# Substitutions in a nanobody against an Ltp-like lipoprotein

The target is the putative host cell surface-exposed lipoprotein Ltp-like HTH region domain-containing protein from Bacillaceae.

Target sequence: MWGKTELKIGQIGKVTILSNTNLVKIASNGSLTTVRTLKKGEEYRVYSYKSNHGGLYGVGGGSFVQKNTKVKYETPSKAKLALLKAQSVPREYTAALKTAELYSDMMHMSKAGIYDQLVSEYGEKFPPAAAQYAINNLKVDWKQNALKSAQSYAELMNMSDADIYEQLTSEYGEKFTEAEAQYAIDHL

Starting nanobody, numbered sequentially: QVQLQESGGGLVQAGGSLRLTCALSERIPDNFFLGWFRQPPGKEREFVASLWWGIGRTHYTDSVKGRFTISRDNAENTLYLQMNSLKTEDTAVYYCAAGRGYNTSDEERVRYWGQGTQVTVSS

In silico complex, binder last:
């Protein structure tokens, strides 16, 4: 919670009206058109900011409040923003992301391979939407994972570079991209 | 080459227990999975359990959950399958496995297979 209002997903701040001012929209020619008057004491959630016209606080529906002395703008604490972000993401999506981080960081798997492991009935059994969320939010050096996988094959097996490359890229192997696999071969 | 050798199979009564052992000839990197597959009489080989040592995760096929436990003794370079409350449906040749990549029903991710050990569960 933040003051008198619930902090909502996507909110970057709030604006409090200190004296009457206008709610505006940006016309196709870039000028401002008045939608209605905002009264002293009203509070509005801010979802965006534009630098046009000396500053515009986006309050939803394509409407803005001009930045000036008639308004006060405040931002929530980092702790409150983190809490809101956590509350807005389904728990199973967050679990899928944390699990994907383990497979990438400790098992050095490819992006495509991690997706498959997350959804597999013989693996983690996450819904495809949760697995896709995890893949979209991983921050991983995939070329480094390809290299570590290649090193494991080279250390454990007497494989040619060509055989390692095929193992790294094959649909029946690691499913790294060709660029990732080539990087791995180049750095063995 | 890594060699995998299973032992501990045999004949057991329904409701009984067995522990399968898989000796590995050399240490396998922690970014490999280890696992057990089985081939019932007249059927294709099927996934039983996997151990993802690097992340401390295990997975089991539904029919063995709560009855089977996969584990590893890193000091002895040995993989185990503890099989409790055995059923006649658990009769199969059990294979130790090690692989890289993702683990699905598709055995093509397995890089090393043992020779298998027979488990027979009588009624």
């Amino acid at each position: 919670m933040w003051g008198k209002t619930e902090l909502k997903i996507g909110q970057i701040g709030k604006v409090t009206i200190l004296s009457n001012t206008n709610l505006v929209k940006i016309a196709s020619n870039g000028s401002l058109t008045t939608v209605r008057t905002l009264k002293k004491g009203e509070e509005y959630r801010v979802y965006s900011y534009k630098s046009n016209h000396g500053g515009l606080y986006g309050v939803g529906g394509g409407s803005f409040v001009q930045k000036n002395t008639k308004v006060k703008y405040e931002t929530p604490s980092k702790a409150k923003l983190a809490l809101l972000k956590a509350q807005s993401v389904p728990r199973e999506y967050t679990a899928a992301l944390k699990t994907a981080e383990l497979y990438s960081d400790m098992m050095h798997m490819s992006k495509a391979g991690i997706y498959d492991q997350l959804v597999s009935e013989y693996g983690e059994k996450f819904p495809p939407a949760a697995a896709q969320y995890a893949i979209n939010n991983l921050k991983v050096d995939w070329k480094q994972n390809a290299l570590k996988s290649a090193q494991s094959y080279a250390e454990l097996m007497n494989m040619s570079d060509a055989d390692i490359y095929e193992q790294l890229t094959s649909e029946y192997g690691e499913k790294f991209t060709e660029a990732e696999a080539q990087y791995a071969i180049d750095h063995l | 080459q890594v060699q995998l050798q299973e032992s501990g199979g045999g004949l057991v009564q329904a409701g009984g227990s067995l522990r399968l052992t898989c000796a590995l000839s050399e240490r396998i990197p922690d970014n490999f999975f280890l696992g057990w597959f089985r081939q019932p009489p007249g059927k294709e080989r099927e996934f039983v359990a996997s151990l993802w040592w690097g992340i401390g995760r295990t997975h089991y096929t539904d029919s063995v959950k709560g009855r089977f436990t996969i584990s590893r003794d890193n000091a002895e370079n040995t993989l185990y399958l503890q099989m409790n409350s055995l059923k006649t449906e658990d009769t199969a040749v059990y294979y130790c496995a090690a692989g890289r990549g993702y683990n699905t029903s598709d055995e093509e991710r397995v890089r090393y297979w043992g020779q298998g050990t027979q488990v027979t569960v009588s009624s």

Every structure and outcome here is a computational prediction, and none comes from an experiment.

## Round 1

Is W52M with H59Y a gain or a loss for binding?

Prediction: Seemingly a loss, so the starting design remains the reference. In CDR2, Met52 keeps tryptophan's contacts with target Tyr103 and Met107 but no longer reaches Met109 or Gln117. Binder Tyr59 loses histidine's hydrogen bond to the target's Gly123 backbone. Either change could be responsible.

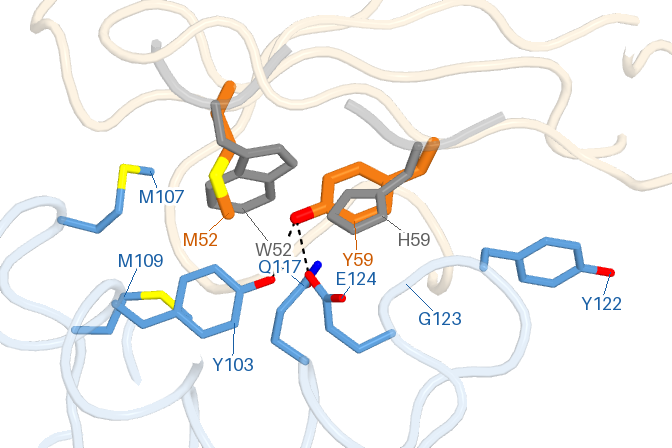
H59Y and W52M, with old side chains gray, new ones orange and target residues, including Tyr103, Met107 and Glu124, blue. Dashes in these pictures mark polar contacts in a single prediction; the text follows the consensus of the predictions, so the two can differ.

## Round 2

Following I55R and R111K, how does the binder compare with the reference?

Prediction: It binds far worse. Ile55 in CDR2 sits against target Leu102, Tyr103, Met106 and Met107, a hydrophobic patch probably unsuited to a charge. Arg111 in CDR3 touches target Tyr153 and Met157 and hydrogen-bonds to Gln167. The variant cannot be placed reliably, so its contacts are unknown.

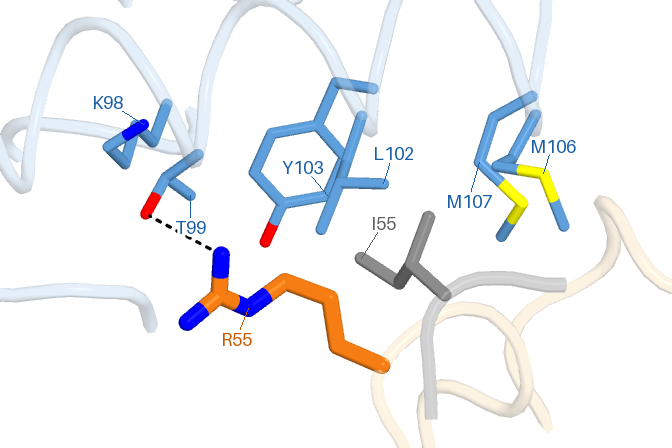
I55R beside target Leu102, Tyr103, Met106 and Met107.

## Round 3

What's the binding verdict on P29L, E108D and R109M?

Prediction: Unfavorable, with weaker binding. In the reference, CDR1's Pro29 rests on target Leu156, while CDR3's Glu108 and Arg109 meet target Tyr172. Arg109 also hydrogen-bonds to the target's Glu171 backbone, which a methionine side chain cannot reproduce. With no dependable model of the variant, that explanation is tentative.

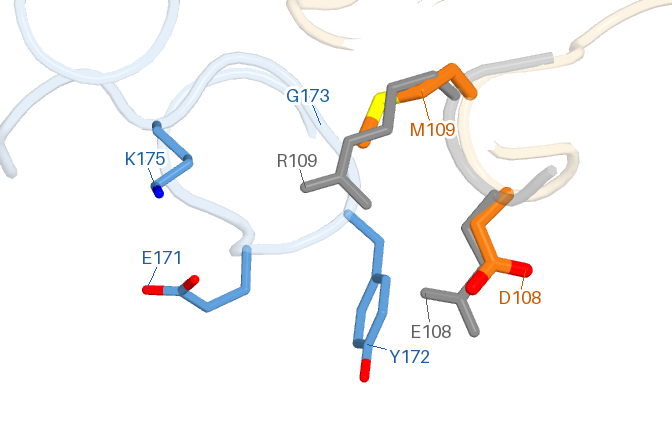
R109M and E108D near target Glu171, Tyr172 and Gly173.

## Round 4

Would you call W52F with R109Y a gain or a loss?

Prediction: Seemingly a loss. Phenylalanine offers less surface than Trp52 to target Tyr103, Met107, Met109 and Gln117, and tyrosine may not replace Arg109's bond to the target backbone. The modelled complex is too uncertain to confirm either idea.

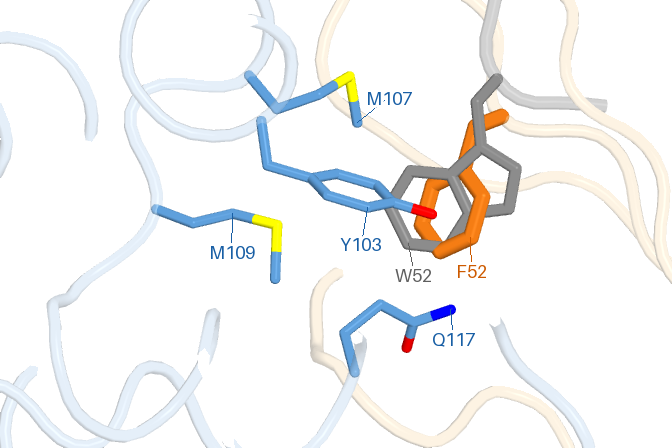
W52F among target Tyr103, Met107, Met109 and Gln117.

## Round 5

After I55S and R100Q, how does binding compare with the reference?

Prediction: It is far worse. Serine removes most of Ile55's hydrophobic bulk. Glutamine lacks the charge with which CDR3's Arg100 pairs with target Glu174, and may disturb its hydrogen bonds to target Ser149, Met107 and His108. Both are plausible costs, though no trustworthy structure emerges.

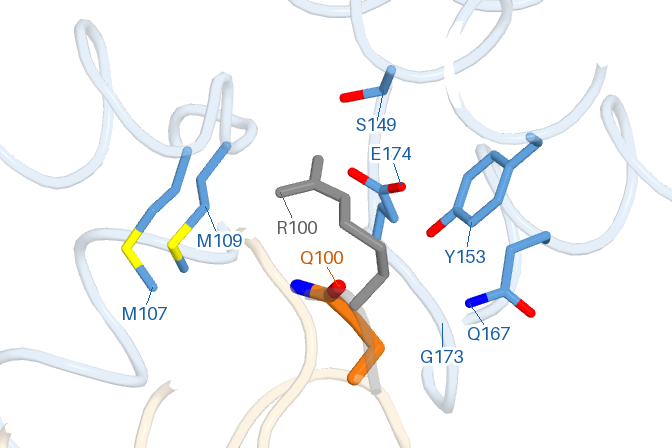
R100Q near target Met107, Ser149, Tyr153 and Glu174.

## Round 6

What's the verdict on P29N, I55L and Y112R?

Prediction: Unfavorable, with much weaker binding. Pro29 and CDR3's Tyr112 lie against target Leu156 and Met157, respectively, greasy partners that may suit asparagine and arginine poorly. Leucine keeps binder position 55 hydrophobic but changes its shape. The variant's placement is uncertain, leaving the cause open.

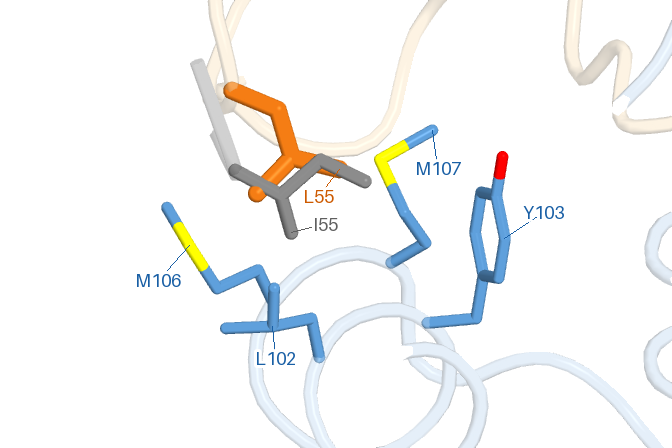
I55L beside target Leu102, Tyr103, Met106 and Met107.

## Round 7

Is Y102F a gain or a loss, in your view?

Prediction: Apparently a loss. Tyr102 in CDR3 leans on target Gln117, whereas Phe102 instead makes a backbone hydrogen bond to target Ser120. Binder Phe33 gains packing, but Asn31 loses its bond to target His108. Removing the hydroxyl seems to shift the wider interface.

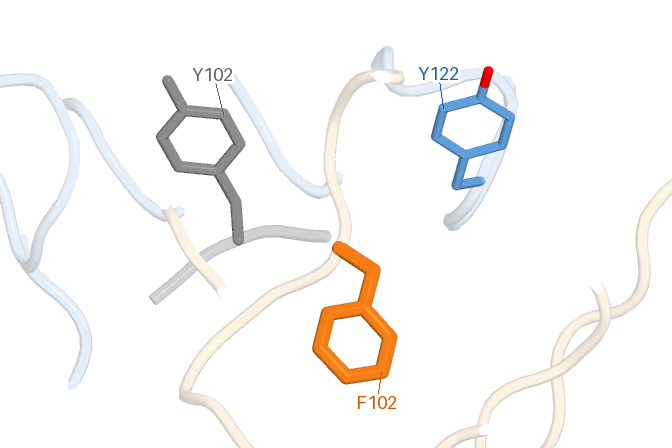
Y102F near target Tyr122, with the old binder superimposed on the new pose.

## Round 8

Following N31D, how does the binder compare with the reference?

Prediction: It binds better and becomes the reference. In CDR1, Asp31 keeps asparagine's hydrogen bonds to target His108 and Ser152 and its contact with Met107, while adding packing against His108. A carboxylate of similar size may suit the histidine and nearby target Lys148, although no salt bridge appears.

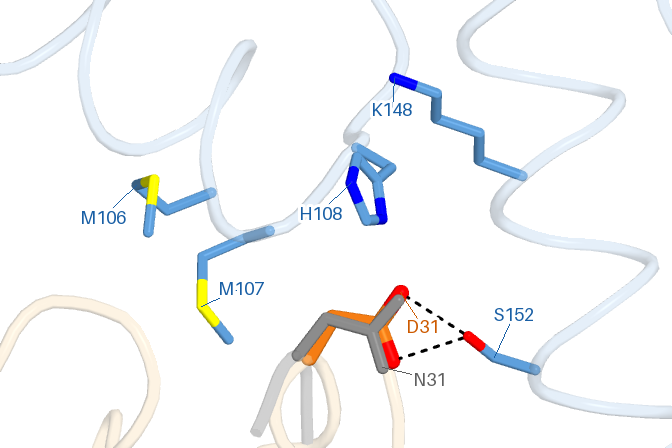
N31D among target Met107, His108, Lys148 and Ser152.

## Round 9

What's the binding verdict on F33L?

Prediction: Unfavorable, with much weaker binding. Phe33 in CDR1 only grazes target Met107, and leucine makes no lasting contact, so direct contacts explain little. Binder Ile55 also loses target Tyr103, suggesting that the Phe33 ring may support neighboring loops.

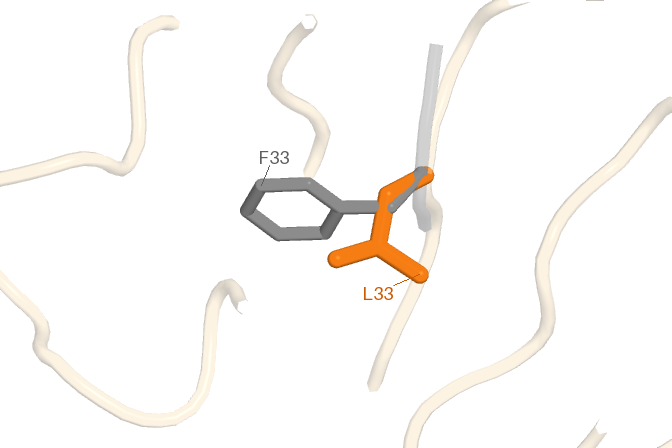
F33L, with no target residue close enough to draw.

## Round 10

Do Y102N, S105G and R111M add up to a gain or a loss?

Prediction: Seemingly neither, so the reference stays. Within CDR3, Asn102 retains target Gly113 and Asp116 but gives up Gln117 and Lys175, and Gly105 loses most of serine's contact with target Tyr122. Binder position 111 moves from target Met159 to Tyr153, which may offset those losses.

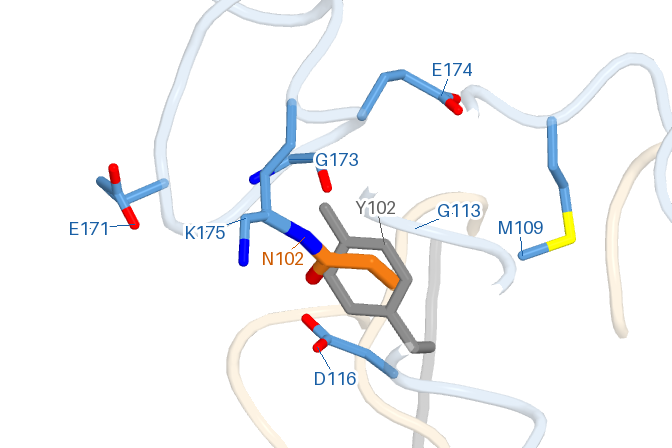
Y102N near target Gly113, Asp116 and Lys175.

## Round 11

With W52Y and R111F, how does the binder compare with the reference?

Prediction: It binds far better, and both substitutions are carried forward. Tyr52 keeps tryptophan's packing, adds target Met109 and hydrogen-bonds to Gln117. Phe111 trades arginine's contact with target Met159 for Tyr153, Met157 and Gln167, a largely nonpolar surface that plausibly welcomes an uncharged ring. Neither can be credited alone.

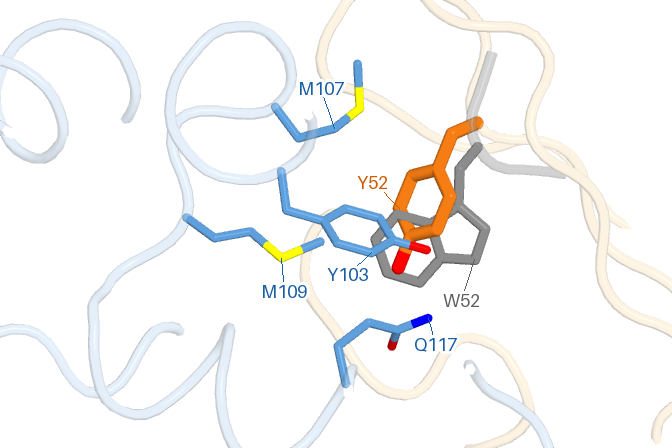
W52Y among target Tyr103, Met107, Met109 and Gln117.

## Round 12

What's the verdict on S105K?

Prediction: Unfavorable, with weaker binding. Lysine touches target Tyr122 as serine does, so the local contact does not explain the result. Binder Tyr52 and Tyr102 both lose target Met109, a rearrangement that may outweigh new hydrogen bonds elsewhere.

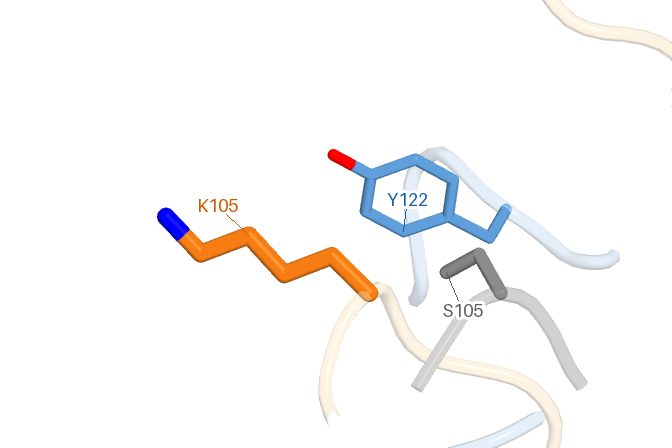
S105K beside target Tyr122, with the old binder superimposed on the new pose.

## Round 13

Is G54A with Y102G a gain or a loss?

Prediction: Seemingly a loss. Ala54 in CDR2 adds packing against target Met106. Tyr102, however, now spans target Met109, Gly113, Asp116, Gln117, Glu174 and Lys175 and bonds to the Glu171 and Gly173 backbone. Glycine merely brushes that site, which is probably the larger effect.

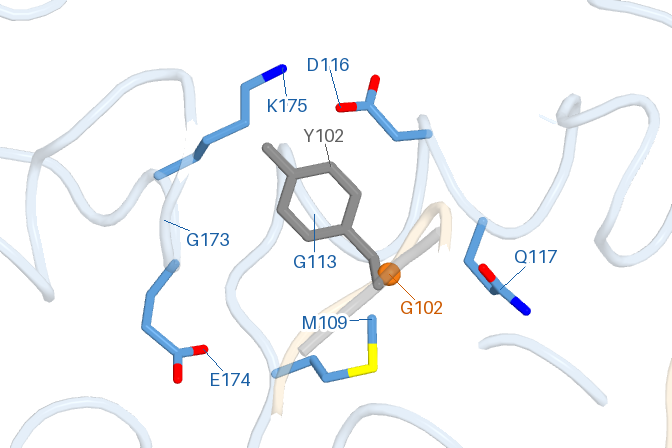
Y102G among target Met109, Gly113, Asp116, Gln117 and Lys175.

## Round 14

Following R109S, how does binding compare with the reference?

Prediction: It is far worse. Arg109 hydrogen-bonds to the backbone of target Tyr172 and Gly173, while serine holds no stable contact. This acidic target loop appears to need a long hydrogen-bond donor to reach it.

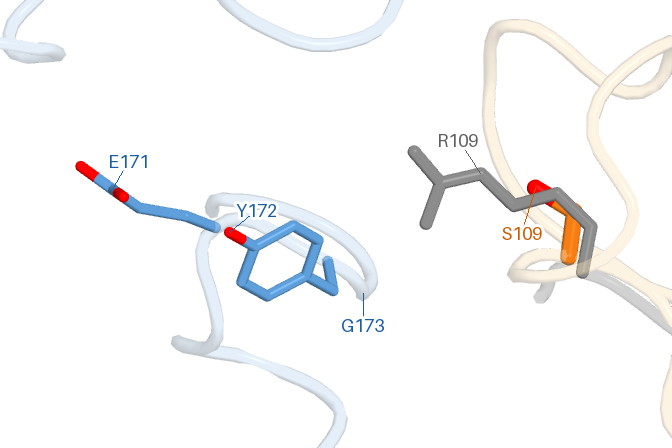
R109S near target Glu171, Tyr172 and Gly173.

## Round 15

What's the binding verdict on H59D, N103Y and S105Q?

Prediction: Unfavorable, with much weaker binding. His59 lies along target Tyr122, Gly123 and Glu124, whereas Asp59 disengages, perhaps repelled by Glu124. In CDR3, the new tyrosine touches target Ser120 but loses Asn103's hydrogen bonds to it and Gln117, while Gln105 still meets target Tyr122. The salt bridge from framework Asp62 to target Lys125 also disappears.

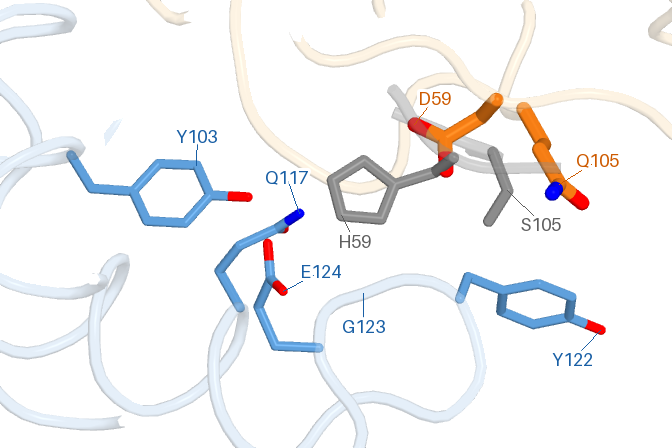
H59D and S105Q near target Tyr122, Gly123 and Glu124.

## Round 16

Would you judge G54A, R57L and R100K a gain or a loss?

Prediction: Seemingly a gain, and all three enter the reference. In CDR2, Leu57 exchanges arginine's salt bridge with target Glu124 for packing against target Tyr103, and Ala54 only skims target Met106. Lys100 loses a bond to the target's Met107 backbone but keeps Ser149, Tyr153 and the Glu174 salt bridge. The added hydrophobic contact may help, though no substitution is isolated.

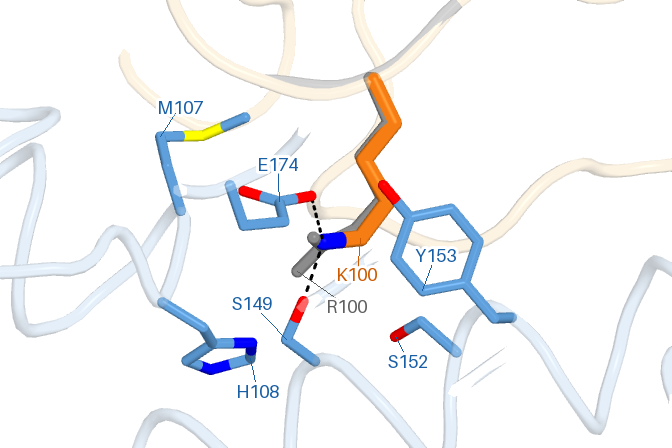
R100K near target Ser149, Tyr153 and Glu174.

## Round 17

After I55V, F111V and Y112F, how does the binder compare with the reference?

Prediction: It binds far worse. Val55 loses target Tyr103, and Val111 loses target Tyr153 and Gln167, keeping only Met157. Phe112 retains target Leu156 and adds Met157. The smaller valines probably underfill their sites, although the missing hydroxyl could also matter.

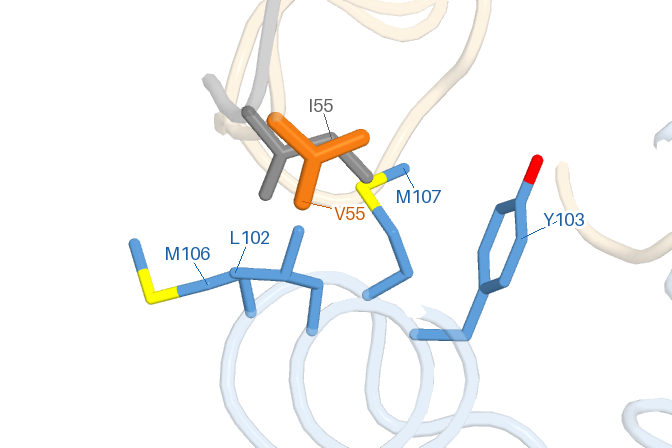
I55V beside target Leu102, Tyr103, Met106 and Met107.

## Which design comes out on top?

The round 16 design carries N31D, W52Y, G54A, R57L, R100K and R111F. It is predicted to bind far better than the starting nanobody, with a confidently modelled interface.

Final sequence: QVQLQESGGGLVQAGGSLRLTCALSERIPDDFFLGWFRQPPGKEREFVASLYWAIGLTHYTDSVKGRFTISRDNAENTLYLQMNSLKTEDTAVYYCAAGKGYNTSDEERVFYWGQGTQVTVSS

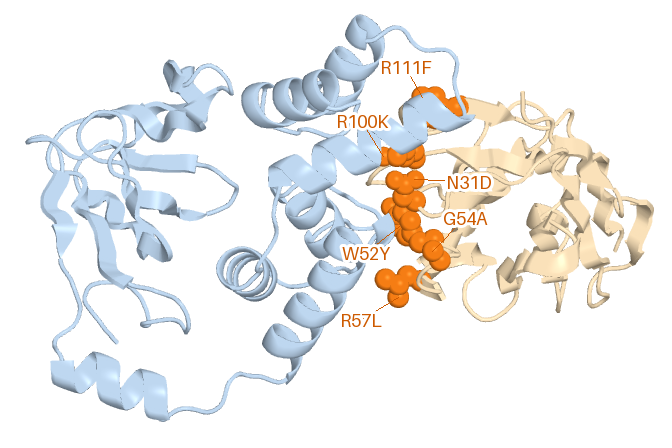
The whole final complex, with the target pale blue, the binder pale orange and side chains that differ from the start as orange spheres.

## What does this target want from a binder?

The predictions favor well-fitted cover for two hydrophobic patches. Binder Tyr52, Ile55 and Leu57 cover the area around target Tyr103 and Met107. Binder Pro29, Phe32, Phe111 and Tyr112 cover target Tyr153, Leu156 and Met157. Tyr52, Leu57 and Phe111 arrive in combinations, so their individual worth is uncertain.

Around these patches, the models favor specific polar partners: aspartate at binder position 31 for target His108 and Ser152, a positive charge at 100 for target Glu174, and arginine at 109 for the target's Tyr172 and Gly173 backbone. They also favor keeping binder Tyr102, Phe33 and probably His59.

Single substitutions argue against shortening Arg109 to serine, replacing Phe33 with leucine, removing Tyr102's hydroxyl or placing lysine at 105. More tentatively, the combined substitutions predict weaker binding with a charged or smaller residue at binder position 55, an acid at 59, a neutral residue at 100 or a small one at 111.